Designing a minibinder against TsaE

The target was TsaE from Bacteroidota, a protein involved in making the tRNA modification threonylcarbamoyladenosine.

Target sequence: MITIELQTIAAIEDVARQIISATKGKNIICFYGTMGAGKTTLIRAICKVLGVADVVTSPTFALVNEYTSANGTPIYHFDFYRIKRINEVYDFGYEEYFYNPDALCLVEWPELIEQILPIDGVTNIHINVNTDGSRTLQISA

Starting binder, 88 residues: MSEEERRAARLEALRDRMAEAMEEIAALYDELERRRGEAAYEAKREVLRVVTRLNLEAVRAWRRGEEGDVRGHVEEVERLREELRRRL

Here is the predicted structure of the unmutated complex.
Amino acid sequence: MITIELQTIAAIEDVARQIISATKGKNIICFYGTMGAGKTTLIRAICKVLGVADVVTSPTFALVNEYTSANGTPIYHFDFYRIKRINEVYDFGYEEYFYNPDALCLVEWPELIEQILPIDGVTNIHINVNTDGSRTLQISA
Amino acid sequence: MSEEERRAARLEALRDRMAEAMEEIAALYDELERRRGEAAYEAKREVLRVVTRLNLEAVRAWRRGEEGDVRGHVEEVERLREELRRRL
Repeated sequence: MITIELQTIAAIEDVARQIISATKGKNIICFYGTMGAGKTTLIRAICKVLGVADVVTSPTFALVNEYTSANGTPIYHFDFYRIKRINEVYDFGYEEYFYNPDALCLVEWPELIEQILPIDGVTNIHINVNTDGSRTLQISA
Repeated sequence: MSEEERRAARLEALRDRMAEAMEEIAALYDELERRRGEAAYEAKREVLRVVTRLNLEAVRAWRRGEEGDVRGHVEEVERLREELRRRL
């Protein structure tokens, strides 16, 4: 368990670097937090540190967006907010992404698909919004 | 203005069109689900699978600067949006 404080948005790239270091060797990062907690903003910062040149946005209706890091690593950005049943995830063939050891999966709203998450290779990040507007991130495997 | 600048502007506009079409499809399914329940869900599953694929292909084509391929994928998603509108 690692705890990181994010006092202001200005520190987000340093926080992204800490996350990348803490998740080394694991191919799936799950982001837990309420709407507006900063999941997409944090994912954007992580992608920037990894040298992604693509525009990073949540994949709204589509379940997944794909980016490429500066060193050629595929990055898959999932948003499960709109799914109603796990069958939607099976339909698009999630295994190709979650069980690809050469890719990084960044997952918003993972609580909707916990039953299909691999046993190994998953890092969980809980983003808590503090009363002063800062965030506390709790990172666990 | 150079041809490269005009091409970049067209690619950016196509990216915006794709995002708008996907957001509109999401809103249309929210409304359709309110009206028709389970029938809307089954239709949503197929369209979700197709749009997910088209978005991935468009992103790959954007990365390569392949404007014609981007436009084709965007237009296909826009056609799906129009089909969904007719079902409301």

The site on the target ran from a loop bearing Phe61, Ala62 and Leu63 into a strand beginning at Val64. Alongside lay a basic loop with Arg82, Lys84 and Arg85, and a helical stretch with Glu88, Asp91 and Phe92. The binder faced this surface with its first two helices. All structures and effects on binding described here were computed, and none has been tested experimentally. Each trial was compared with the working design, the best one up to that point.

The first trial combined Ile25→Leu in helix 1 with Arg53→Lys in helix 2, and predicted affinity rose. Leucine lay against the target's Phe61 as isoleucine had, while lysine grazed the target's Phe92, where arginine had made no consistent contact. Elsewhere, the binder's Met22 reached the target's Ala62, and the binder's Arg63 lost a backbone hydrogen bond. Neither mutation could be credited alone, and both entered the working design.

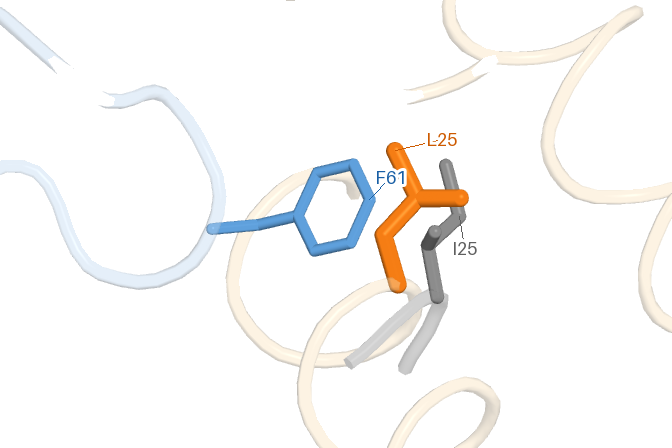
Ile25→Leu beside the target's Phe61, with the old side chain gray, the new one orange and target residues blue. Dashes in these pictures mark polar contacts in a single prediction; the description keeps to bonds found in a majority of the models.

Met22→Gln, in helix 1, outperformed the working design in silico. Methionine had only rested on the target's Ala62, whereas glutamine packed against Phe61 and hydrogen-bonded to the backbone of both residues. An amide of similar length probably suited the exposed polar groups of this loop. The mutation was kept.

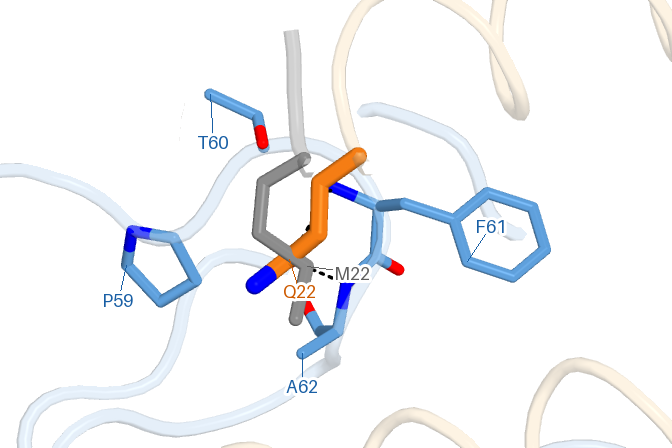
Met22→Gln beside the target's Pro59, Thr60, Phe61 and Ala62.

With Glu38→Tyr and Tyr41→Phe together in helix 2, predicted affinity fell. Glutamate had formed a salt bridge with the target's Arg85, and tyrosine found no lasting contact in its place. Phe41 still lay against the target's Arg85 and Glu88, though without a hydroxyl to offer these charged neighbors. Either loss could have mattered, and the pair was dropped.

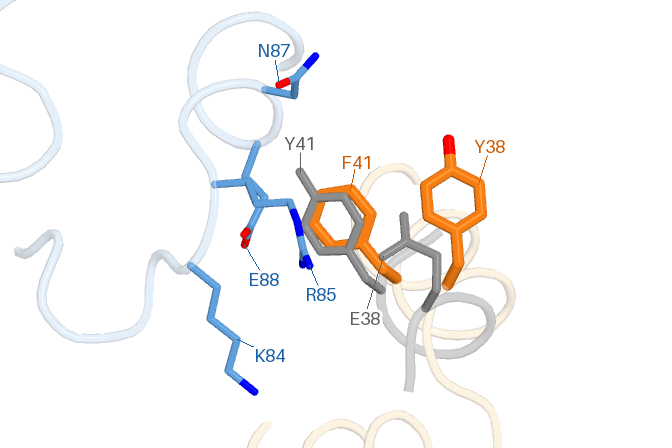
Glu38→Tyr and Tyr41→Phe near the target's Lys84, Arg85, Asn87 and Glu88.

Asp30→Glu in helix 1, paired with Arg45→Lys in helix 2, was expected to hurt. Both kept their salt bridges, to the target's Arg82 and Asp91 respectively. Lysine, however, packed against the target's Glu88 and Asp91 instead of Asn87, and the binder's Arg15 left the target's Val55. Preserving charge was evidently not enough, and neither mutation was retained.

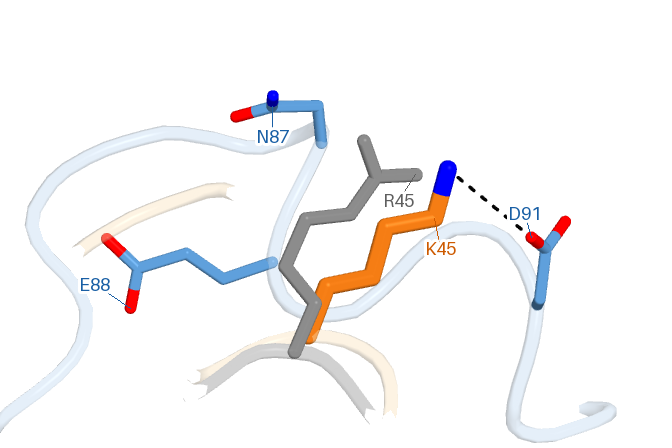
Arg45→Lys beside the target's Asn87, Glu88 and Asp91.

Leu48→His, midway along helix 2, underperformed badly in silico and was discarded. Leucine had nestled against the target's Phe61, Leu63 and Glu88. Histidine still touched the first two and added hydrogen bonds to Glu88 and the Phe61 backbone, but the binder's Lys44 lost contact with Phe61. The new bonds probably could not repay the cost of burying a polar ring among hydrophobic side chains.

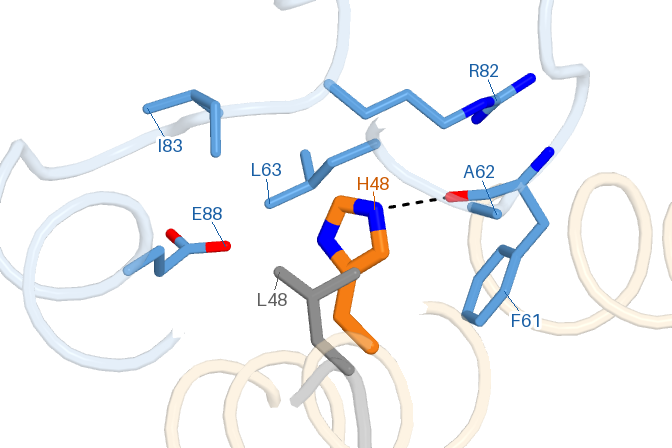
Leu48→His among the target's Phe61, Ala62, Leu63, Arg82, Ile83 and Glu88.

One turn further along, Thr52→Leu sent predicted affinity sharply down. Threonine had touched the target's Ala62 and Phe92 while hydrogen-bonding to the Leu63 backbone. Leucine packed against Val64 and Phe92 but could not make that bond, which may have left a backbone group covered and without a partner. Threonine stayed.

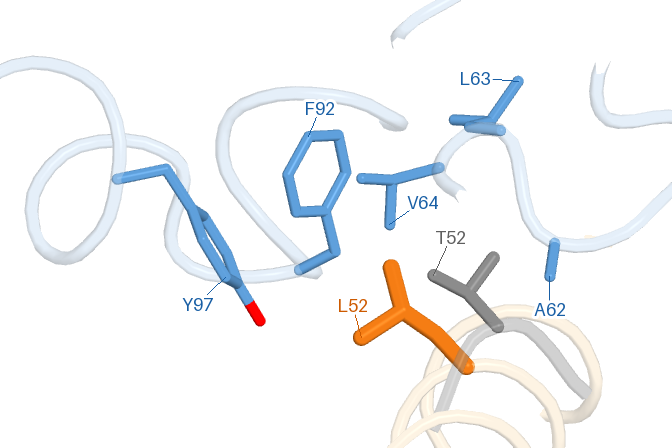
Thr52→Leu near the target's Ala62, Leu63, Val64, Phe92 and Tyr97.

Val59→His, toward the end of helix 2, was expected to help. Valine had only brushed the target's Glu66. Histidine lay along Asn65, Glu66 and Tyr67, hydrogen-bonding to Asn65 and the Glu66 backbone, so a larger polar side chain seemed to suit this strand. The binder's Lys53 also gained a bond to the target's Phe92 backbone, and the binder's Leu56 reached the target's Tyr76 and Tyr97. His59 joined the working design.

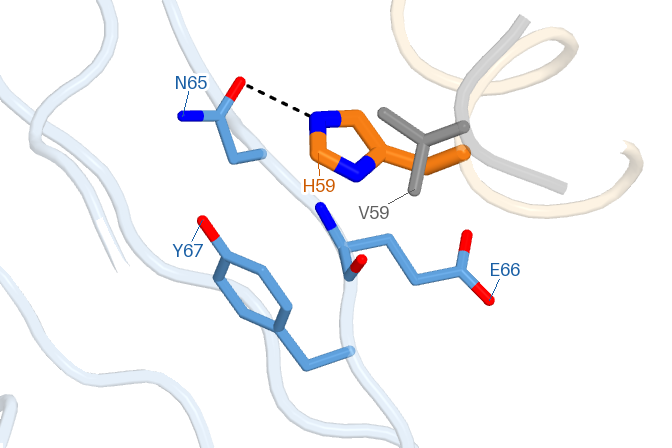
Val59→His along the target's Asn65, Glu66 and Tyr67.

Back in helix 1, Gln22→Ala lowered predicted affinity. Alanine still touched the target's Phe61 but gave up the hydrogen bond to the Ala62 backbone, and the binder's Tyr29 and Val47 slipped off Phe61. New polar contacts elsewhere did not compensate. As with methionine, the missing amide was a likely cause, and glutamine remained.

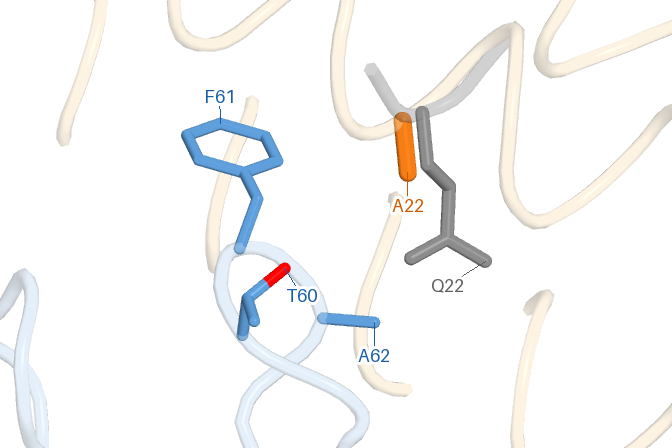
Gln22→Ala beside the target's Thr60, Phe61 and Ala62.

Thr52→Asn, in helix 2, performed about the same as the working design in silico and was not adopted. Asparagine reproduced threonine's packing on the target's Ala62 and Phe92 and its bond to the Leu63 backbone, although a few neighboring contacts lapsed. Taken with the leucine result, this suggested that the position needed a compact side chain able to hydrogen-bond.

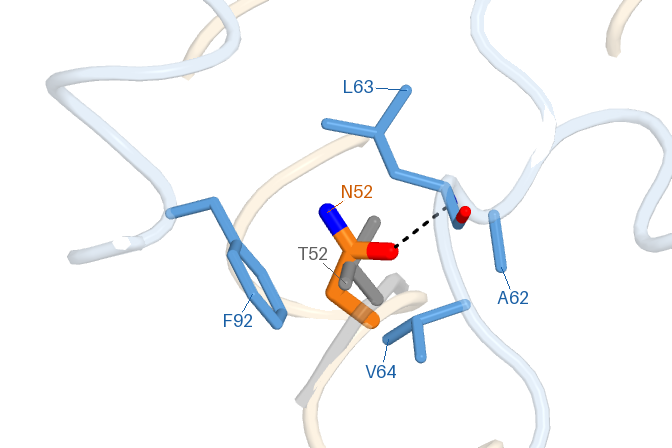
Thr52→Asn near the target's Ala62, Leu63, Val64 and Phe92.

Leu25→Trp, in helix 1, was expected to hurt considerably. Tryptophan met the target's Phe61 as leucine had, but the binder's Tyr29 lost its hold on that ring. Hydrogen bonds from the binder's Tyr41 and Lys53 also disappeared, though its Lys44 gained polar contacts. The indole was probably too bulky for the space around Phe61, and leucine was retained.

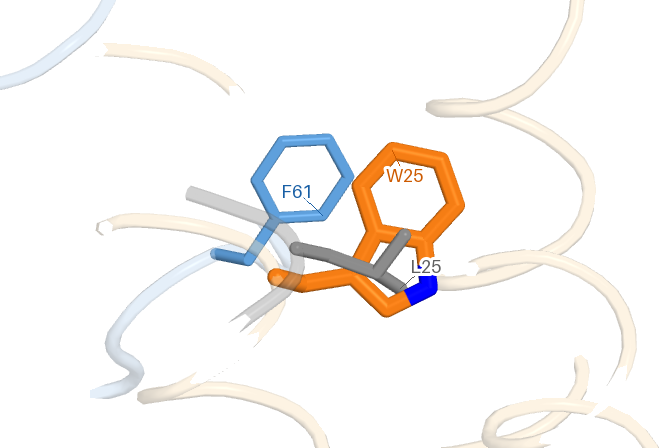
Leu25→Trp against the target's Phe61.

Predicted affinity fell steeply with Asn55→Leu in helix 2. Asparagine had hydrogen-bonded to the target's Asn65 and Val64 backbone, while leucine kept only the packing against Ala62. The binder's Leu56 also lost the target's Tyr76 and Tyr97. The amide appeared to anchor the helix to the strand, and it stayed in place.

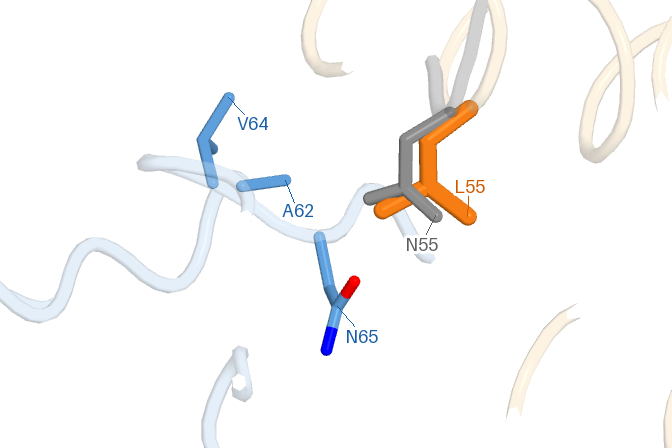
Asn55→Leu beside the target's Ala62, Val64 and Asn65.

Val51→Leu, also in helix 2, underperformed in silico and was set aside. Leucine added a contact with the target's Ala62 to valine's contact with Phe61, but the binder's Gln22, Val47 and Leu48 all lost their packing on Phe61. One longer side chain seemed to push the ring away from its other partners.

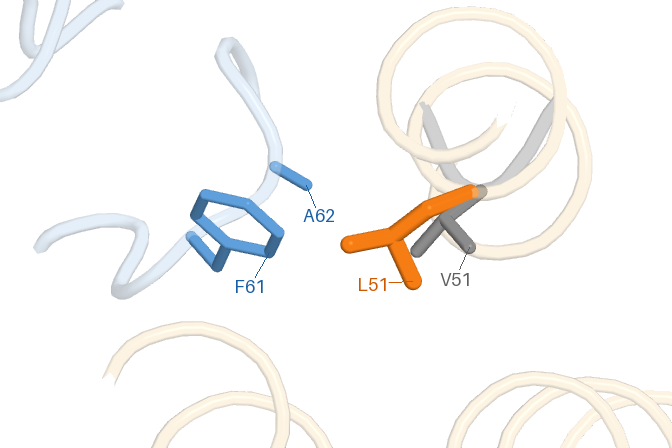
Val51→Leu beside the target's Phe61 and Ala62.

Asp30→Thr, in helix 1, left predicted affinity essentially unchanged. The salt bridge to the target's Arg82 vanished, and threonine made no persistent contact. That ion pair may have contributed little, as is common where water competes for charges. The working design kept aspartate.

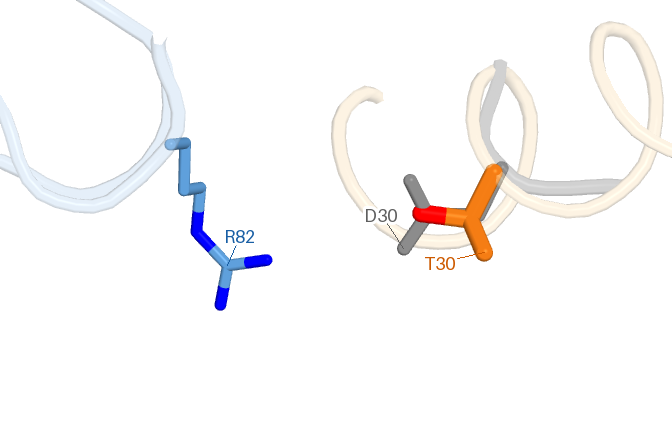
Asp30→Thr near the target's Arg82.

In helix 2, Val51→Met underperformed by a wide margin in silico. Methionine touched the target's Phe61 as valine had, but the binder's Gln22 lost both its packing there and its bond to the target's Ala62 backbone. The binder's Glu23 also left the target's Thr60. The added length probably displaced the loop from helix 1, and the mutation was dropped.

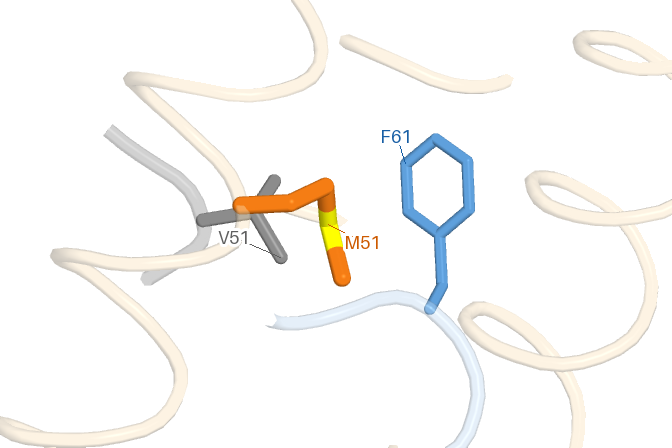
Val51→Met against the target's Phe61.

At the same position, Val51→Phe caused a large fall in predicted affinity. The new ring reached the target's Ala62 as well as Phe61, yet the binder's Gln22 and Glu23 lost the same contacts as with methionine. Every larger residue tried here had pulled Gln22 off Phe61, suggesting little spare room, so valine stayed.

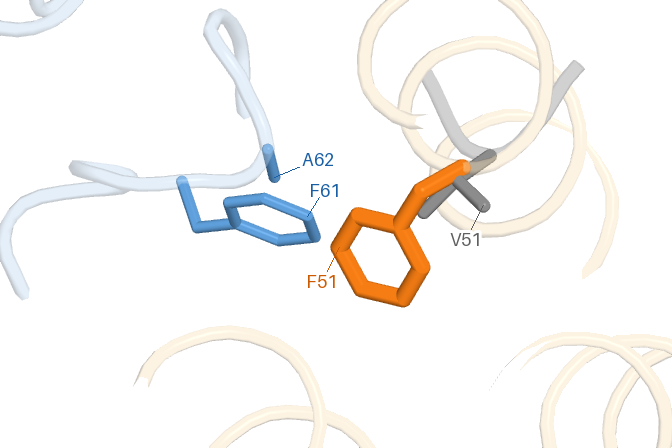
Val51→Phe beside the target's Phe61 and Ala62.

Val47→Ile, a turn earlier in helix 2, was expected to hurt greatly and was not kept. Valine had packed against the target's Phe61, but the isoleucine variant could not be placed reliably on the target. Crowding by the extra carbon was plausible, though there were no dependable contacts to explain the result.

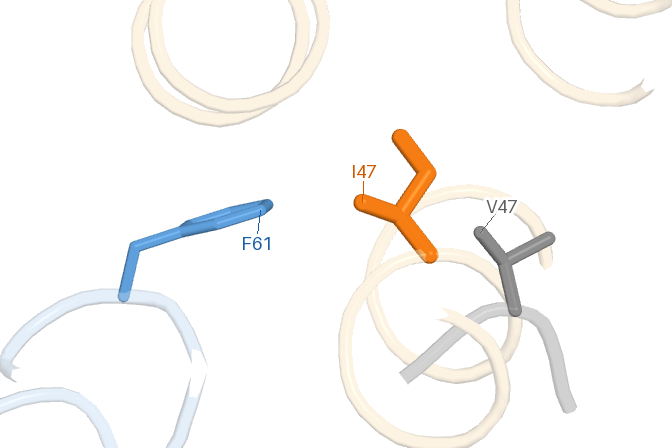
Val47→Ile near the target's Phe61.

The best design overall carried Met22→Gln, Ile25→Leu, Arg53→Lys and Val59→His. It far outperformed the starting binder in silico, and its interface was predicted with confidence.

Final sequence: MSEEERRAARLEALRDRMAEAQEELAALYDELERRRGEAAYEAKREVLRVVTKLNLEAHRAWRRGEEGDVRGHVEEVERLREELRRRL

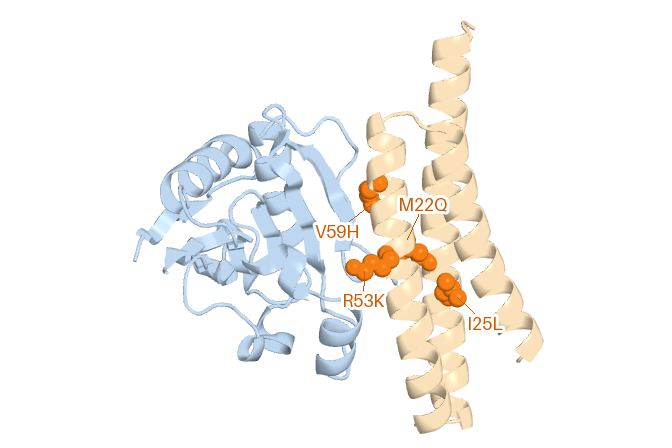
The final complex, with the target pale blue, the binder pale orange and side chains that differ from the start shown as orange spheres.

The predictions favored a binder that enclosed the target's Phe61 in a close-fitting hydrophobic pocket, built from Leu25, Ala26, Tyr29, Val47, Leu48 and Val51. They disfavored extra bulk at binder positions 25, 47 and 51, and a polar ring at 48, even when the replacement made new contacts.

Along the target's backbone from Ala62 to Glu66, the predictions favored hydrogen-bonding side chains on the binder: glutamine at 22, threonine or asparagine at 52, asparagine at 55 and histidine at 59. The nonpolar residues seen at those positions all fared worse. Among the binder's charged contacts, the salt bridge from Asp30 appeared dispensable. Glu38, Tyr41 and Arg45 were changed only in pairs that lowered predicted affinity, so keeping them was the cautious choice, although their individual contributions remained unknown.